Engineer: The target is the growth inhibitor PemK from Actinomycetota, possibly a single domain of it: MRGDVYQLRAPRDARGHEQQGRRFAVVVQADDFDMLSTWMVAPTSTSARPATFRPVIERDGTATRVLVEQTSAVDPTRLGEQVGRLSFEEQRAIDAALRLLLAL

The starting antibody Fv is: VH: QITLKESGPTLVKPTQTLTLTCTVSGFSVADINIHWIRQPPGKALEWLGVIQLNGRKVYNAAFMSRLTITKDNSKNQVVLTMNNMDPVDTATYYCARKEFAEYQFVYWGQGTLVTVSS VL: DIQMTQSPSSLSASVGDRVTITCKASQDIDDDLAWYQQKPGKAPKLLIYDASSRATGVPDRFSGSGYGTDFTFTISSLQPEDIATYFCQQDFDGPYTFGQGTKLEIK

Co-folded model of the target and the binder:
Amino acid sequence: MRGDVYQLRAPRDARGHEQQGRRFAVVVQADDFDMLSTWMVAPTSTSARPATFRPVIERDGTATRVLVEQTSAVDPTRLGEQVGRLSFEEQRAIDAALRLLLAL
Amino acid sequence: QITLKESGPTLVKPTQTLTLTCTVSGFSVADINIHWIRQPPGKALEWLGVIQLNGRKVYNAAFMSRLTITKDNSKNQVVLTMNNMDPVDTATYYCARKEFAEYQFVYWGQGTLVTVSS
Amino acid sequence: DIQMTQSPSSLSASVGDRVTITCKASQDIDDDLAWYQQKPGKAPKLLIYDASSRATGVPDRFSGSGYGTDFTFTISSLQPEDIATYFCQQDFDGPYTFGQGTKLEIK
């Protein structure tokens, strides 16, 4: 579902999970499209530089940035466990970042 | 602050069903994944399974034929049910949660020792 | 399932000693390895995650290293409060599996 947060793994033959502070992904597509063979997700990073299109989300007192500019299609079978869900305000921040990046 | 607390019987007879409850404070069980892990006396920990925030369940294949994990969002509780208990199932049972940043088991209940004997 | 084999099973050392414990995985698990401390009658406490990163609030005398199948946990200068059982855990693939533990005593 949109706003769900999953564990993100690198493609199996690429790199394992050493991806540059990027360990989770946020589902950004509308819920009506959850049956598609790929899902649109934005990765997170605790080490990424701040930007207006990189909203901060918080879990367990830990902040991470959602790299909305790196939204991509992934096979949902390559996502790990669901680890959380965005708040309403976090979801609105993702929406604003998408509008900014896509000139909508 | 997050706390987890296991409750239920401390003695179960062979063939009976064990039911343990994990009561969670500080977070809603609707928003977190709760794992069950047990430790037989003097032996390694064994991961039993997880109920995810969306209600999805994943069980260790070694236990899945007799293991059920459920949750009650209104009571903020997660329930472990294990059928057909045997003396080898004597262990301390923990509920646990991974912390997001470290993505490892940081929050543990105090554990409850369950003895299976006649 | 991925087997985690710890060595040694028990260890006796003096305060101030350097203590080393090893953990071997039956297959490559990258750096998806954690180290826990468990005192008698208590739940485990996370010390190290991702093979080498210290968890919040963990003293810097505790460290870990390794990648792939061979991992090492070190206490640089043993303190009296470090009496516990130490064990590794892989989270590379399900089911999560744990080492059998190393019981550490002060002589």

Analyst: The structures and binding effects here are model predictions, so experiments might show something different.

Engineer: Numbering each chain sequentially, what does heavy-chain Asn33His + light-chain Phe92Val do?

Analyst: Predicted binding is reduced. Asn33 in CDR-H1 hydrogen-bonds to the backbone of target Gln82, while Phe92 in CDR-L3 has no stable contact. Disrupting that bond may be the cost, but the candidate cannot be placed reliably, and neither substitution is isolated.

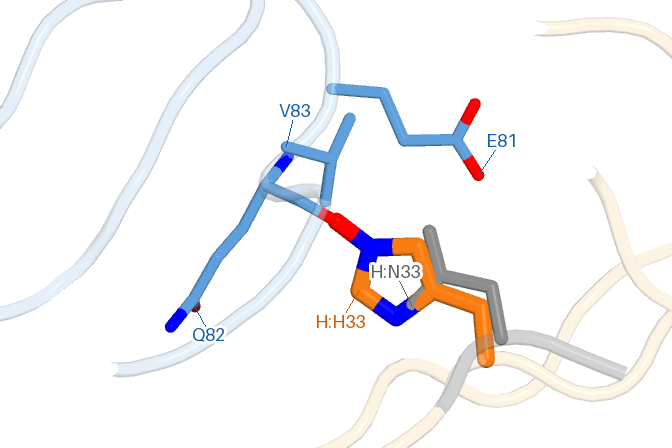
Heavy-chain Asn33His is shown with the old side chain gray, the new one orange, and target Glu81, Gln82 and Val83 blue. Dashes in these pictures mark polar contacts in a single prediction; only those that persist from model to model count as bonds in the text.

Engineer: What about heavy-chain Tyr103Gln?

Analyst: It improves predicted binding and gives the best design so far. This CDR-H3 position trades a hydrogen bond with target Glu81 for one with Gln7, still packs against Gln7, Phe24 and Val83, and adds Arg22. The slimmer amide may let neighboring loops settle, since light-chain Asp30 and Asp32 gain salt bridges to target Arg12 and Arg22.

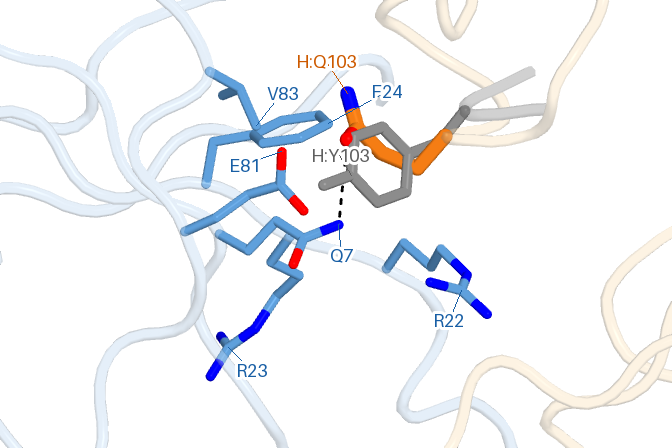
Heavy-chain Tyr103Gln appears with target Gln7, Arg22, Phe24, Glu81 and Val83.

Engineer: Building on that, how does heavy-chain Phe100Glu + Tyr107Phe fare?

Analyst: Predicted binding is greatly reduced, with no reliable pose. In CDR-H3, Phe100 lies against target Val5, Phe24, Arg59, Asp60 and Val83, whereas Tyr107 only grazes Asp60. A carboxylate probably suits that partly hydrophobic patch poorly.

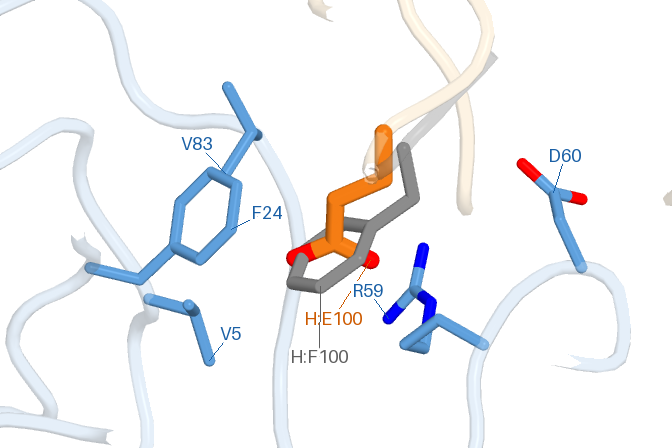
Heavy-chain Phe100Glu is overlaid on the earlier pose beside target Val5, Phe24, Arg59, Asp60 and Val83.

Engineer: And heavy-chain Gln52Glu + Glu102Val?

Analyst: Predicted binding is improved, so both carry forward. Position 52 in CDR-H2 goes from brushing target Glu81 to packing against it, despite their like charges, and heavy-chain His35 gains a hydrogen bond to Glu81. Position 102 in CDR-H3 skims target Arg22 either way. With some packing lost elsewhere, the contacts do not clearly explain the gain.

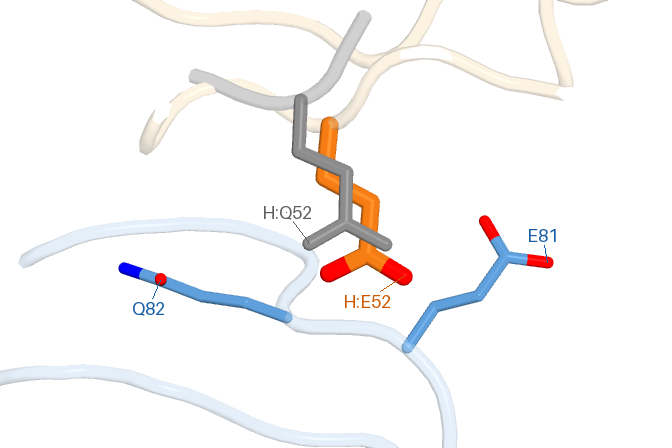
Heavy-chain Gln52Glu is drawn beside target Glu81 and Gln82.

Engineer: What happens with heavy-chain His35Trp?

Analyst: Predicted binding is essentially unchanged, and His35 stays in CDR-H1. Tryptophan loses the hydrogen bond to target Glu81, and other bonds to Glu81 and Gln7 disappear. Renewed packing of heavy-chain Phe100 against target Val5 may compensate.

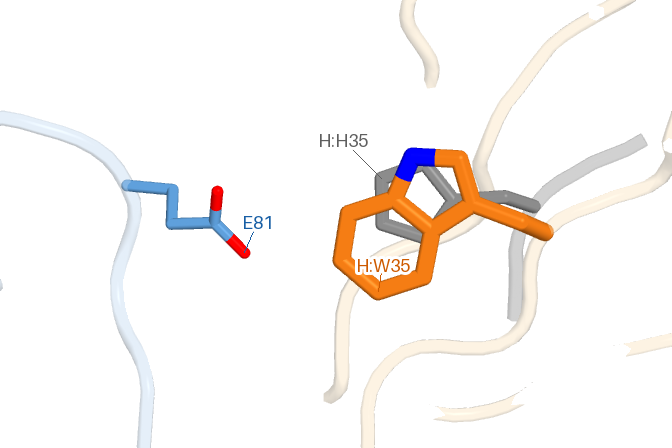
Heavy-chain His35Trp is shown with target Glu81.

Engineer: How about heavy-chain Phe100Leu?

Analyst: That sharply reduces predicted binding. Phenylalanine rests against target Phe24, Arg59, Asp60 and Val83, while the leucine candidate has no dependable pose. Hydrophobicity alone seems insufficient without the broad, flat ring.

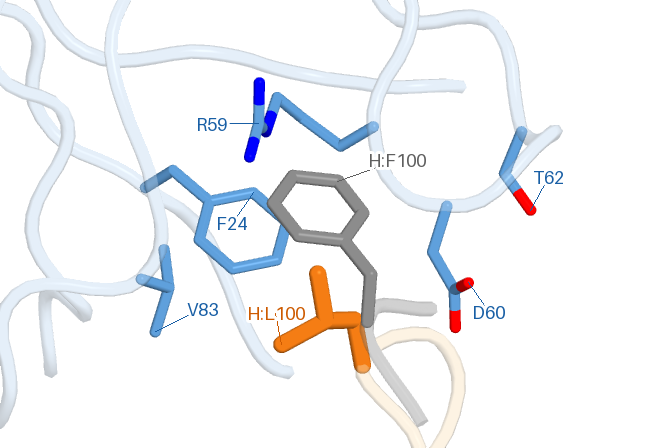
Heavy-chain Phe100Leu appears among target Phe24, Arg59, Asp60, Thr62 and Val83.

Engineer: And heavy-chain Phe100Glu alone?

Analyst: Predicted binding is greatly reduced, even without Tyr107Phe. The pose is uncertain, but glutamate plausibly sacrifices the ring's packing while bringing negative charge toward target Asp60.

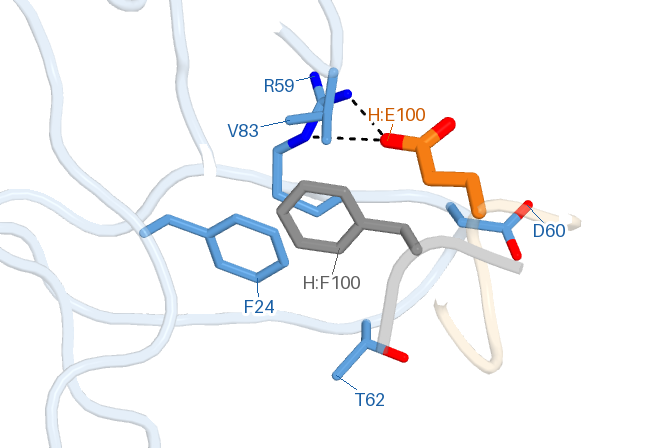
Heavy-chain Phe100Glu is drawn with target Phe24, Arg59, Asp60, Thr62 and Val83.

Engineer: What does light-chain Asp31Asn + Tyr96Ile do?

Analyst: It leaves predicted binding about the same, and neither is kept. Position 31 in CDR-L1 gains a glancing contact with target Gln19, while position 96 in CDR-L3 loses its hydrogen bond to target Glu81. Light-chain Asp91 also loses a salt bridge to target Arg22. Why these losses are tolerated is unclear.

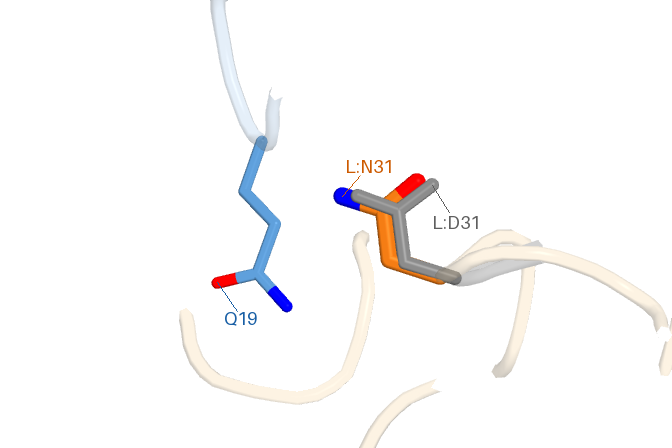
Light-chain Asp31Asn is shown beside target Gln19.

Engineer: What about heavy-chain Asn54Gly + Gln103Gly?

Analyst: This candidate has reduced predicted binding. Position 54 in CDR-H2 gives up its hydrogen bond and packing with target Gln82. Position 103 loses its bond to target Gln7 and its packing, merely brushing Arg22. Lost contacts or added loop flexibility could be responsible.

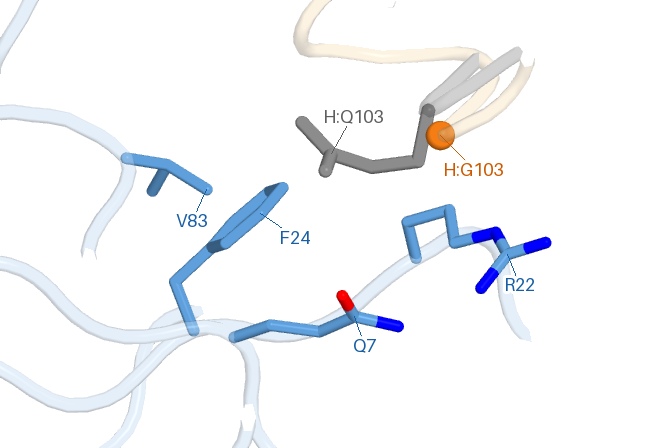
Heavy-chain Gln103Gly appears with target Gln7, Arg22, Phe24 and Val83.

Engineer: How does heavy-chain Ile32His fare?

Analyst: Predicted binding improves, making this the best design so far. Isoleucine at this CDR-H1 position has no lasting contact, whereas histidine just reaches target Arg59 and Asp60. A polar ring may suit those charged neighbors better, though the contact is slight.

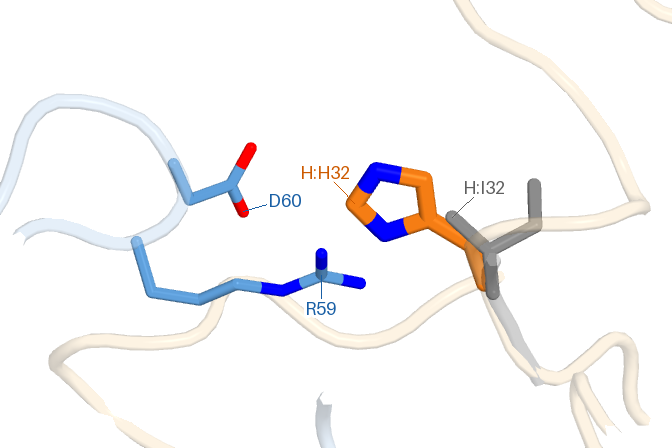
Heavy-chain Ile32His is drawn near target Arg59 and Asp60.

Engineer: And heavy-chain Gln103Leu + light-chain Tyr96Leu?

Analyst: Together they reduce predicted binding. Leu103 packs against target Gln7 and Phe24, but the leucines cannot supply the former hydrogen bonds to target Gln7 and Glu81. Light-chain Asp50 also switches its salt bridge from target Arg22 to Arg23. The missing bonds may contribute, although the His35Trp candidate loses both without evident cost.

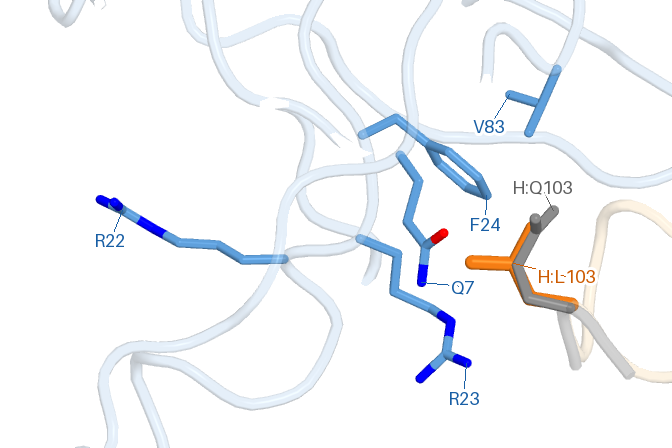
Heavy-chain Gln103Leu is shown with target Gln7, Arg22, Arg23, Phe24 and Val83.

Engineer: What comes of light-chain Asp30Tyr?

Analyst: Predicted binding holds about level, so Asp30 stays. Either side chain at this CDR-L1 position only grazes target Arg12, suggesting a peripheral role in this design.

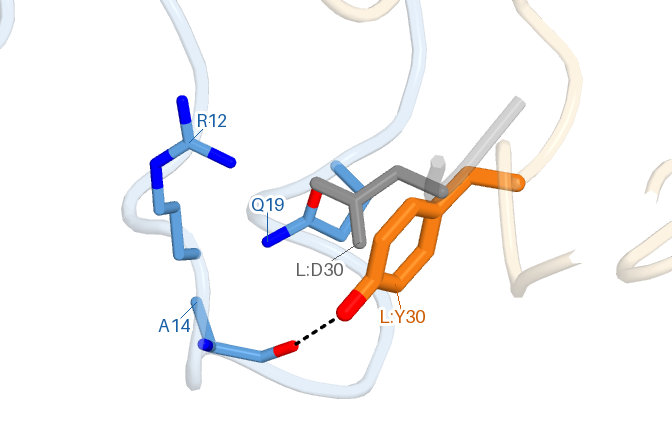
Light-chain Asp30Tyr appears near target Arg12, Ala14 and Gln19.

Engineer: What about heavy-chain His32Ile + Leu53Ala?

Analyst: Predicted binding is reduced. Position 32 loses touch with target Arg59 and Asp60, and position 53 in CDR-H2 moves from target Gln82 and Gly84 to Gly84 and Arg85. The pose shifts, gaining hydrogen bonds to target Arg85 and Asp4 but losing others to Glu81 and Gln7. Undoing Ile32His could explain the decline, so alanine's share is uncertain.

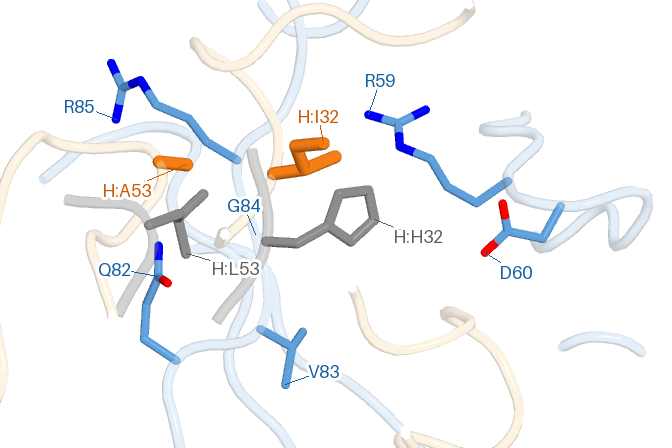
Heavy-chain His32Ile + Leu53Ala is drawn with target Arg59, Asp60 and Gln82 through Arg85.

Engineer: How does heavy-chain Phe100Tyr + Ala101Asp do?

Analyst: The reduction in predicted binding is large. Tyr100 keeps most of the ring's packing and the backbone hydrogen bond to target Asp60, losing contact with Thr62. Its CDR-H3 neighbor Asp101 rests on target Thr62, as alanine does. These modest changes do not explain the drop.

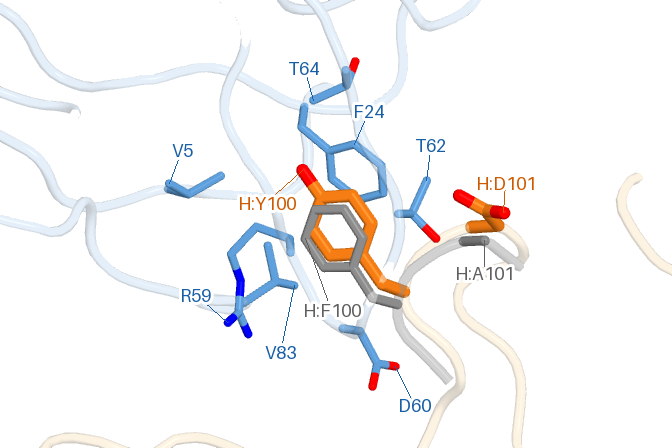
Heavy-chain Phe100Tyr + Ala101Asp is shown with target Phe24, Arg59, Asp60, Thr62 and Val83.

Engineer: And heavy-chain Asn54Gly + Ala101Asp?

Analyst: Predicted binding is improved, and both are kept. Asp101 retains the contact with target Thr62 and adds a salt bridge and a backbone hydrogen bond to Arg23. Heavy-chain Arg56 gains a bond to the backbone of target Gly80. These gains may outweigh losing Asn54's bond to target Gln82 and contacts with target Arg22. Both substitutions also occur in losing pairs, which casts suspicion on their partners there, Gln103Gly and Phe100Tyr, without isolating either.

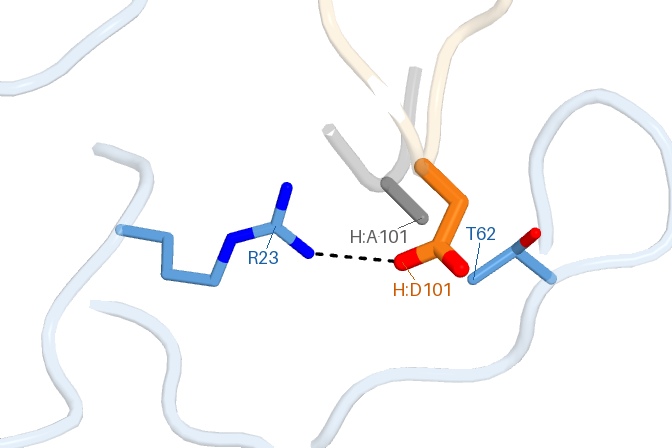
Heavy-chain Ala101Asp appears beside target Arg23 and Thr62.

Engineer: Which design is best overall?

Analyst: The one carrying heavy-chain Ile32His + Gln52Glu + Asn54Gly + Ala101Asp + Glu102Val + Tyr103Gln, with the light chain unaltered. Its predicted binding is greatly improved over the start, and its interface is modelled with confidence.

Its sequence is: VH: QITLKESGPTLVKPTQTLTLTCTVSGFSVADHNIHWIRQPPGKALEWLGVIELGGRKVYNAAFMSRLTITKDNSKNQVVLTMNNMDPVDTATYYCARKEFDVQQFVYWGQGTLVTVSS VL: DIQMTQSPSSLSASVGDRVTITCKASQDIDDDLAWYQQKPGKAPKLLIYDASSRATGVPDRFSGSGYGTDFTFTISSLQPEDIATYFCQQDFDGPYTFGQGTKLEIK

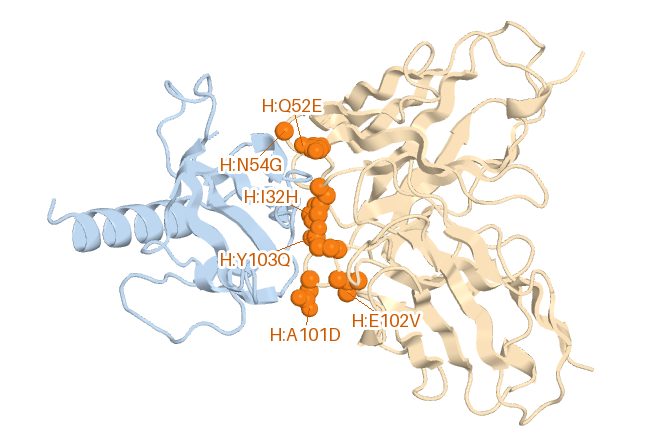
The whole complex shows the target in pale blue, the binder in pale orange, and side chains differing from the start as orange spheres.

Engineer: What does this target want from a binder?

Analyst: The predictions favor an interface led by the heavy chain. Phe100 lays a nonpolar ring against target Phe24, Arg59 and Val83, and Gln103 offers an amide to target Gln7. Acidic Asp101, favored together with Gly54, meets target Arg23, while Leu53 packs along target Gln82 through Gly84.

The target's acidic residues take polar or positive partners. In the final model, target Asp60 pairs with heavy-chain His32 and Arg97, and target Glu81 with heavy-chain Asn33, His35 and Lys98 and light-chain Tyr96, though His35 and Tyr96 appear replaceable.

Above all, the predictions argue against glutamate or leucine at heavy-chain position 100. On the less direct evidence of paired substitutions, they also disfavor tyrosine there, glycine or leucine at heavy-chain 103, and histidine at heavy-chain 33.